The starting design is a 92-residue helical minibinder that sits against a strand and the neighbouring loops of a Kazal-like domain-containing protein from Myxococcota.

Target sequence: MIRTLLIALALAGCSGPTPTPTPTPTPTPSPTPDPTPTPTAEPTAGSTPKADGASCLAPGDCQSGVCEGEGCGPDRPGTCAAKARACTRDLRPYCGCDGQTFRTSGSCPGQRFSARSECP

Starting binder: QSRLERLARKQAELLAENLDNVNADYVANWIREEAAEETGGGSRAEMREVFRHMRRLARQEPPEKRERLLRLIERIIRAWEEENGVRLFPGQ

Computed backbone of the complex, before any changes:
Amino acid sequence: MIRTLLIALALAGCSGPTPTPTPTPTPTPSPTPDPTPTPTAEPTAGSTPKADGASCLAPGDCQSGVCEGEGCGPDRPGTCAAKARACTRDLRPYCGCDGQTFRTSGSCPGQRFSARSECP
Amino acid sequence: QSRLERLARKQAELLAENLDNVNADYVANWIREEAAEETGGGSRAEMREVFRHMRRLARQEPPEKRERLLRLIERIIRAWEEENGVRLFPGQ
């Protein structure tokens, strides 16, 4: 009885003899899930690079580093393509998704584009 | 020789009409493939000959295109050299 009463009252002041305040830090989860975002289970199929012929949104989705095709958004995905391949022997303009014209093979654009023409 | 000169002329003329934003890796591979078809080989010496002709032709272009075309040809040479792991013009 007496010990309990003393402790309760000491809470009001700085309790000298009971510096047990230390034990509470348990919940400092610096272990905070800082790390957890990693297992975003569906980090977009982009975590493992895809083989040639697979759908893609960016070059990093592809083992080859090449994601090509008409369409600049997710509604019209591109296709992974080999870096070394047979391409028609010409120089054709494309309008890049960045709004800059680029020139390469008419059959191997090598990147995503909005039109098979110079940009306006 | 004469075939390699025709290839070089074809490429130099095409590039002179298309100076901006050309994919150098693609053109280097295109030239390699055509040189191989013309000679059965596409050797280092044959590629050096093609690019030497292309440089010569580029130096004949009007001043407004000359420097830009030469720079483009040098980019294509480097793309070829990187892909093949050799230098075409050492001591340059």

All structures and effects on binding described here are computed, not measured.

The binder holds on in three places. Its loop residues D20, N21 and N23 make backbone hydrogen bonds with R103 in the target strand. Its L14, N18 and Y26 gather around target L91. Along its second helix, W30 lies against target R89 and D90, while E33, E34 and E37 form salt bridges with that arginine.

## Mutant 1: Y26L

Y26L is predicted to weaken affinity for the target sharply. The tyrosine, in helix 2, rests against target L91, T104 and S105 and hydrogen-bonds to the backbone of target T88 and D90. With leucine, the binder has no reliable placement. Ring and hydroxyl disappear together, so either loss could be responsible. The starting design remains the current lead.

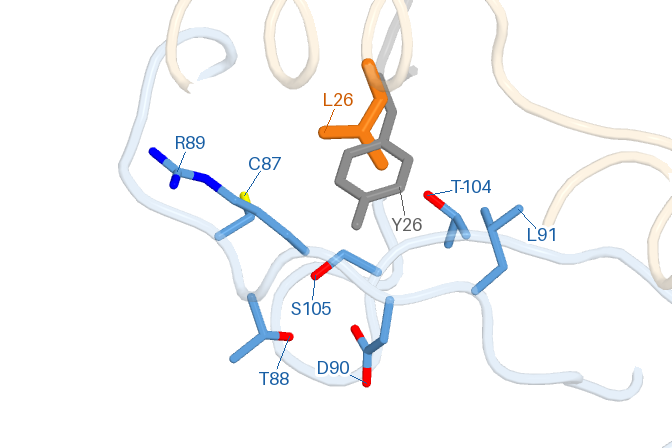
Y26L beside target T88, D90, L91, T104 and S105, with the old side chain in gray, the new one in orange and target residues in blue. These views use one predicted model apiece and draw its polar contacts as dashes; only those that persist from model to model count as bonds in the text.

## Mutant 2: E34W

Under E34W, predicted affinity moves far downward. The glutamate lies against target R89 and pairs with its charge. Tryptophan is bulky and neutral, and no convincing complex forms, plausibly because the salt bridge is gone. The edit is dropped.

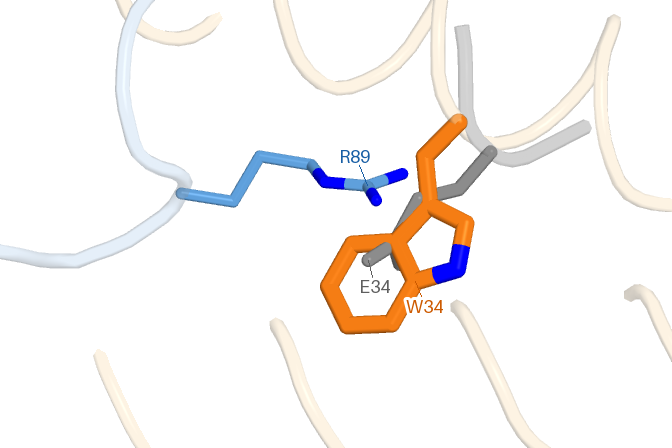
E34W next to target R89.

## Mutant 3: D20P

With D20P, binding is expected to increase relative to the current lead. Proline keeps this loop position's backbone hydrogen bond to target R103, and binder V22 now settles against target L91. Proline restricts the backbone, which may hold the loop in a suitable shape. This mutant becomes the current lead.

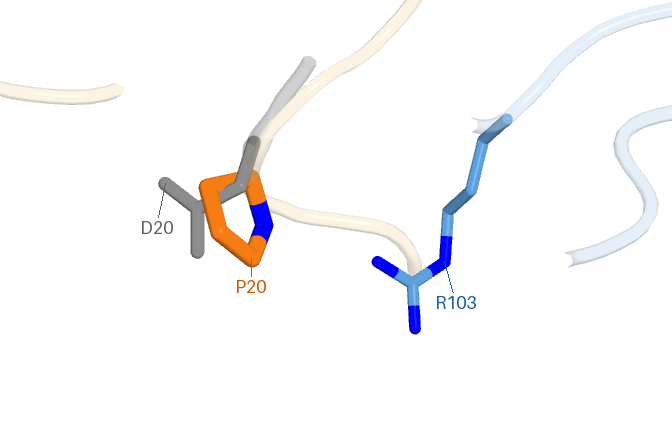
D20P next to target R103.

## Mutant 4: E13R

When E13R is applied, predicted binding stays about the same. Neither side chain at this helix 1 position makes lasting contact with the target, which probably explains why a charge reversal matters so little. The edit is not kept.

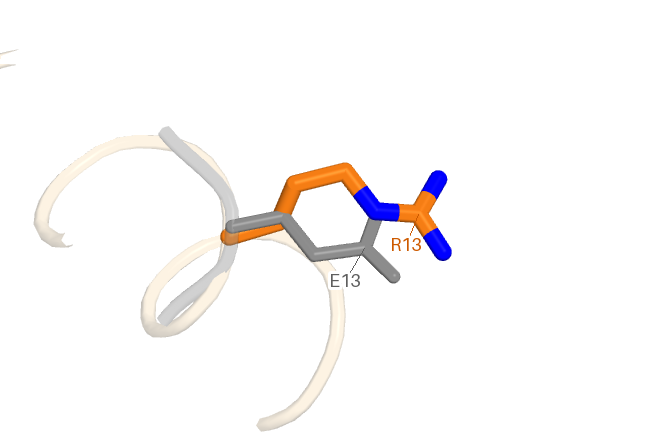
E13R, with no target residue near enough to draw.

## Mutant 5: L14R+L15V+N23P

L14R+L15V+N23P greatly weakens predicted affinity. In the current lead, L14 of helix 1 leans on target L91, L15 grazes it, and N23 pairs backbone to backbone with target R103. The mutant cannot be placed with confidence. Arginine brings charge to a greasy contact and proline removes a backbone NH, but their effects cannot be separated. All three edits are dropped.

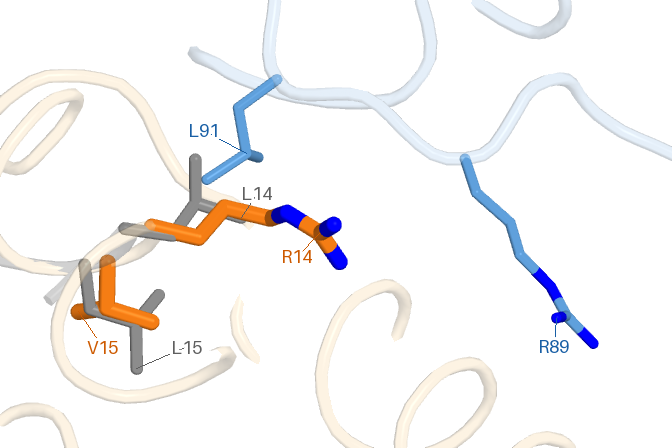
L14R and L15V near target R89 and L91, with the mutant laid onto the earlier design's pose.

## Mutant 6: Y26I

Under Y26I, computed affinity falls steeply. No dependable pose replaces the tyrosine's fit against target L91, T104 and S105. Isoleucine fares like leucine, suggesting that hydrophobicity alone is not enough here. The current lead stands.

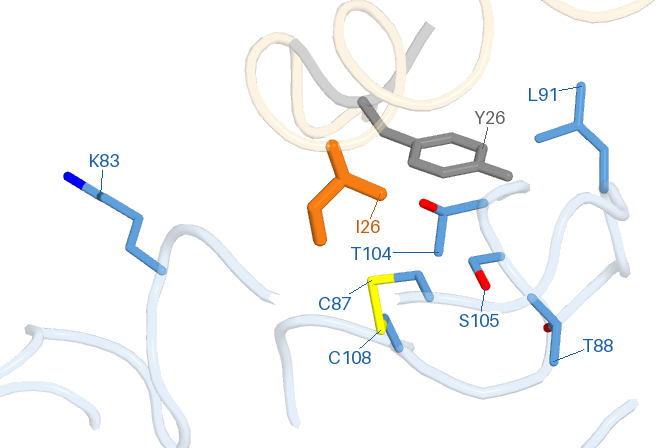
Y26I among target T88, L91, T104 and S105.

## Mutant 7: L19F+N21P+E37M

With L19F+N21P+E37M, binding is expected to drop far below that of the current lead. Before the change, binder L19 only brushes target R103, N21 hydrogen-bonds to the backbone of target T101 and R103, and E37 pairs with target R89. Afterward the pose is uncertain. Proline may disrupt the strand pairing and methionine cannot form a salt bridge, though no single edit can be blamed. None is kept.

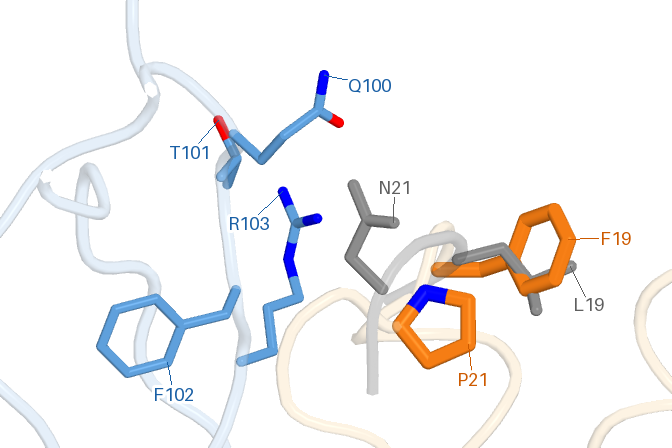
N21P and L19F along target Q100 to R103, overlaid on the earlier design's pose.

## Mutant 8: E34Q

When E34Q is applied, modelled binding weakens greatly. Glutamine has nearly the shape of glutamate but cannot make its salt bridge to target R89, and the binder finds no settled position. Taken with E34W, this points to the negative charge as the feature that matters. E34 stays.

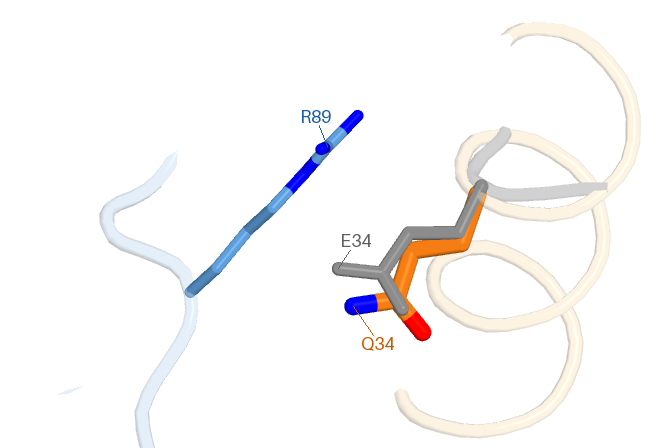
E34Q by target R89, overlaid on the earlier design's pose.

## Mutant 9: V27H+W30K+E34D

V27H+W30K+E34D is predicted to weaken affinity severely. In helix 2, V27 lightly touches target L91, W30 covers target R89 and D90, and E34 pairs with that arginine. The mutant has no trustworthy pose. Lysine may repel the arginine, aspartate may fall short of it, and histidine may be too polar beside the leucine. These possibilities remain entangled, and the set is discarded.

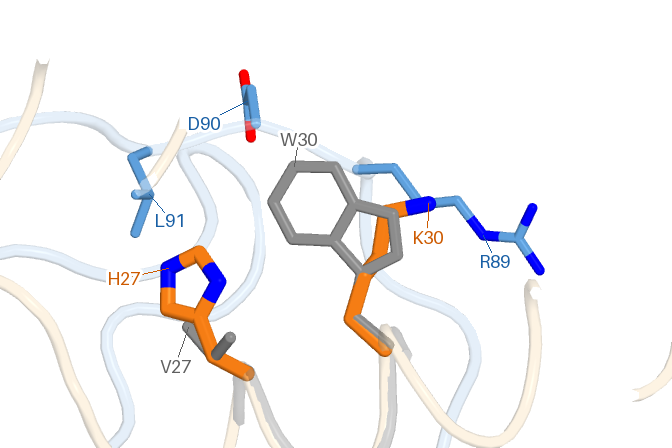
W30K and V27H near target R89, D90 and L91, overlaid on the earlier design's pose.

## Mutant 10: V27I+E33D+M47T

Under V27I+E33D+M47T, predicted affinity moves sharply downward. V27I adds bulk at the edge of target L91, E33D shortens a salt-bridge partner of target R89, and M47T alters a helix 3 residue with no steady target contact. No clear complex emerges, so the contacts cannot say which edit does the harm. The current lead is unchanged.

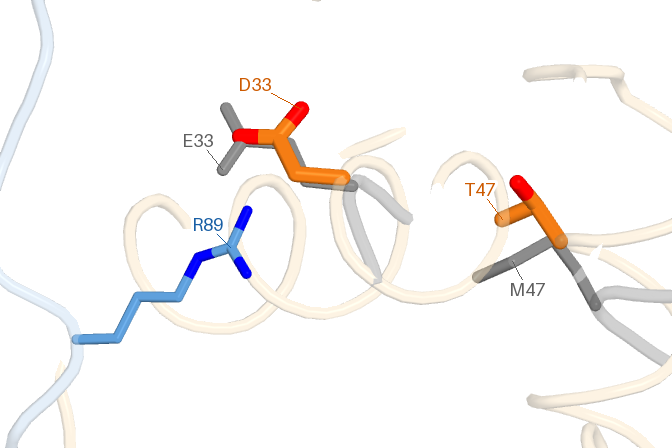
E33D and M47T, shown with target R89.

## Mutant 11: Y26T

With Y26T, binding is expected to decrease greatly. Threonine has a hydroxyl but is probably too short to reach the target backbone at T88 and D90, or to fill the space beside target L91. The binder loses its defined placement, and the edit is dropped.

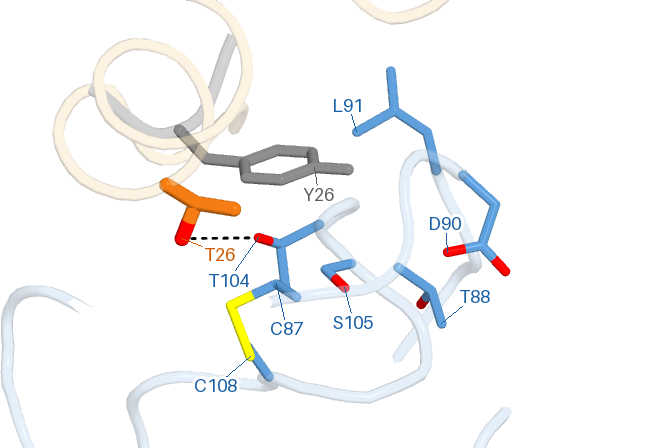
Y26T among target T88, D90, L91, T104 and S105.

## Mutant 12: N21L

When N21L is applied, the predicted hold on the target becomes much weaker. Besides pairing with the backbone of target R103, this asparagine touches target T101 and hydrogen-bonds to its backbone. Leucine is similar in size but yields no reliable pose, which suggests that the polar amide helps anchor the loop. N21 stays.

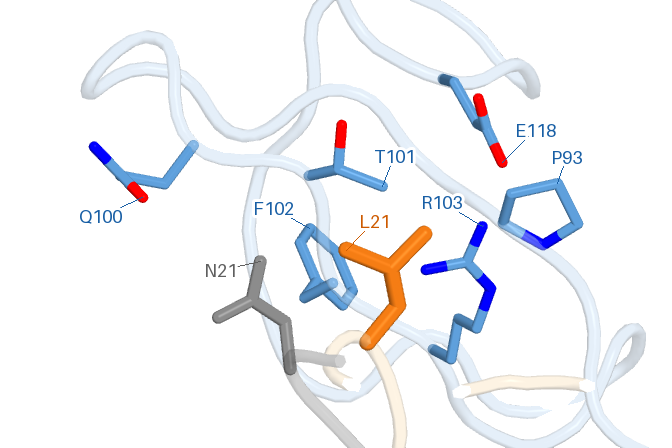
N21L near target T101, F102 and R103, overlaid on the earlier design's pose.

## Mutant 13: N21Y+Y26W+E34S

N21Y+Y26W+E34S weakens computed affinity by a wide margin. The edits alter the contacts with the target strand, target L91 and target R89 all at once, and the complex is left ill defined. Removing the charge at binder position 34 is already costly alone, so this says little about tryptophan at 26. Nothing is carried forward.

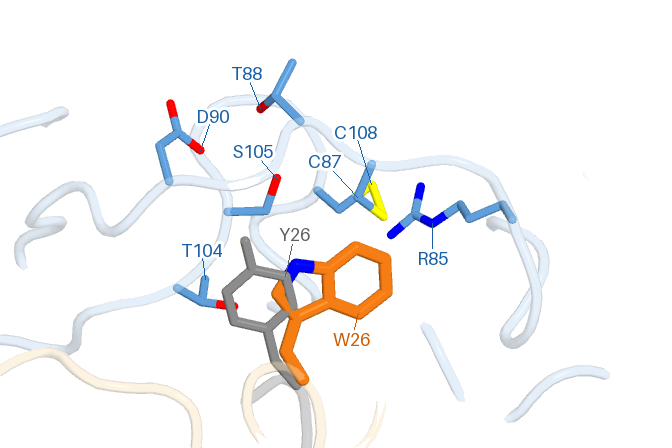
Y26W near target T88, D90, T104 and S105, overlaid on the earlier design's pose.

## Mutant 14: N18Q

Under N18Q, predicted affinity drops a long way. The loop asparagine nestles against target L91, whereas glutamine gives no credible pose. The amide is retained and only a methylene is added, so the fit here may be tight. The edit is not kept.

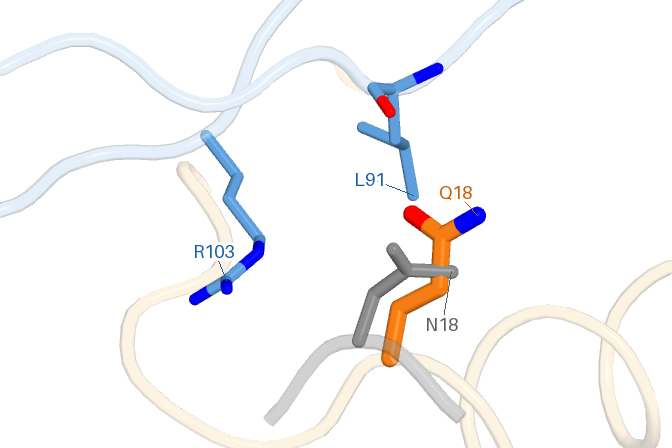
N18Q with target L91 and R103.

## Mutant 15: Y26F

With Y26F, binding is expected to rise above that of the current lead. Phenylalanine gives up the hydrogen bonds to target T88 and D90 but still lies against target L91, T104 and S105. Set beside leucine, isoleucine and threonine, this implies that the flat aromatic ring is what counts. The hydroxyl's bonds may not repay the cost of taking it out of water. The current lead now carries D20P+Y26F.

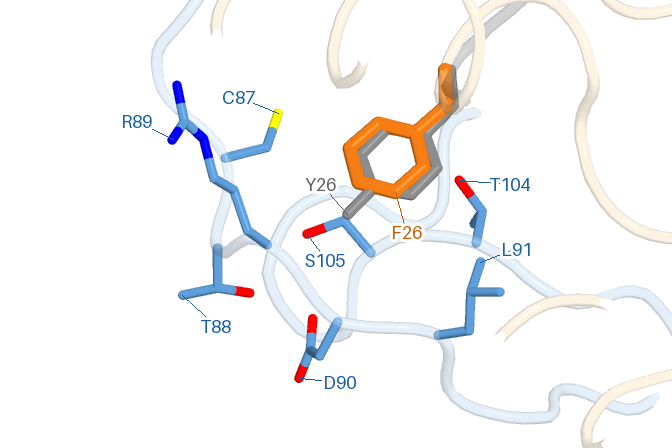
Y26F among target T88, D90, L91, T104 and S105.

## Mutant 16: L14I+P20T+E46A

When L14I+P20T+E46A is applied, binding is predicted to strengthen. Binder I14 preserves the contact with target L91. T20 keeps the backbone hydrogen bond to target R103 and adds a side-chain bond to it, while binder V22 now touches that arginine too. Position 46, in helix 3, has no steady target contact before or after. The new contacts are a plausible cause, but no edit is tested alone. All three enter the current lead.

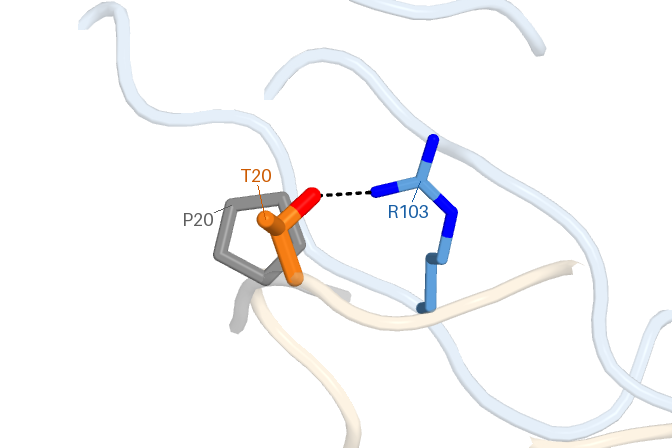
P20T next to target R103.

## Mutant 17: E37K

E37K weakens predicted affinity for the target. The salt bridge from helix 2 to target R89 gives way to two positive charges close together. The binder still docks, but lost attraction and added repulsion probably account for the decline. E37 stays.

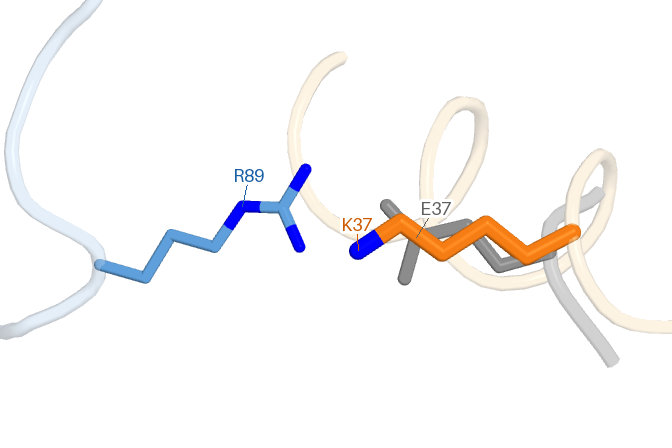
E37K next to target R89.

## Mutant 18: N23D+F26M+E34A

Under N23D+F26M+E34A, modelled affinity moves far downward. In the current lead, N23 pairs with the backbone of target R103 and also touches and hydrogen-bonds to target T104. The mutant puts a charge there, removes the ring beside target L91 and deletes a salt bridge to target R89, leaving no secure pose. Any of these could contribute, and none is kept.

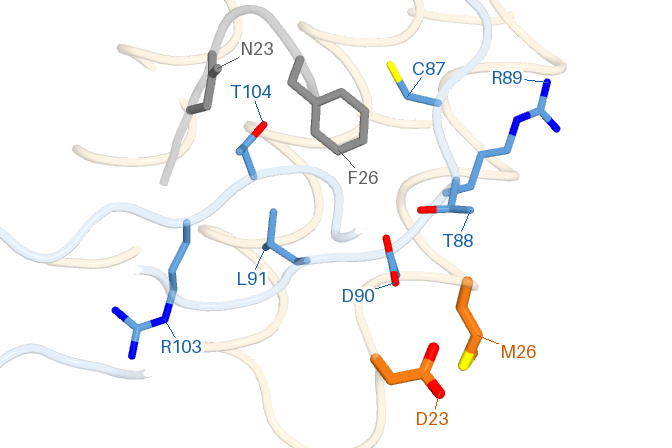
F26M and N23D near target L91, R103 and T104, overlaid on the earlier design's pose.

## The design and its target

The best design overall is mutant 16, which differs from the start by L14I+D20T+Y26F+E46A. It is predicted to bind far better than the starting design, and its interface is modelled with confidence.

Final binder: QSRLERLARKQAEILAENLTNVNADFVANWIREEAAEETGGGSRAAMREVFRHMRRLARQEPPEKRERLLRLIERIIRAWEEENGVRLFPGQ

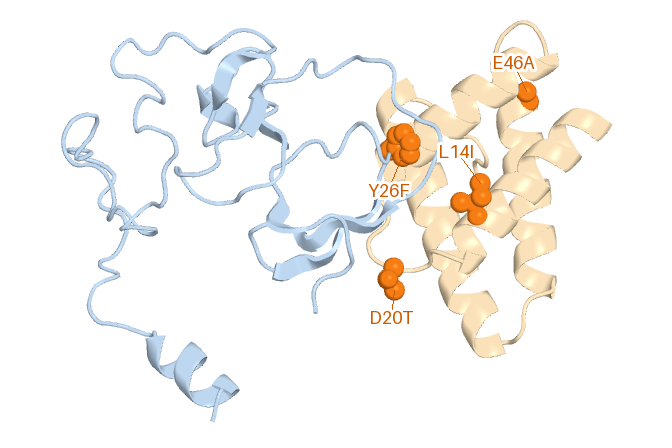
The whole final complex, with the target in pale blue, the binder in pale orange and side chains that differ from the start as orange spheres.

Around target L91, the predictions favor close, mostly nonpolar packing. Binder position 26 wants an aromatic ring, with phenylalanine preferred to tyrosine, and I14, N18, V22 and V27 complete the cluster. Leucine, isoleucine and threonine at 26 are disfavored, as is the longer glutamine at 18.

Along the target strand, the predictions favor a binder loop whose positions 20, 21 and 23 keep their backbone bonds to target R103. Asparagine is preferred to leucine at 21, and the best design has threonine at 20 and asparagine at 23. Proline improves on aspartate at 20, but at 21 or 23 it appears only in combinations that fare poorly.

At target R89, the predictions favor an acidic face on binder helix 2, with glutamates at 33, 34 and 37 beside W30. The evidence is clearest for 34 and 37, since 30 and 33 change only alongside other edits. Avoid neutralizing position 34 or placing a positive charge at 37.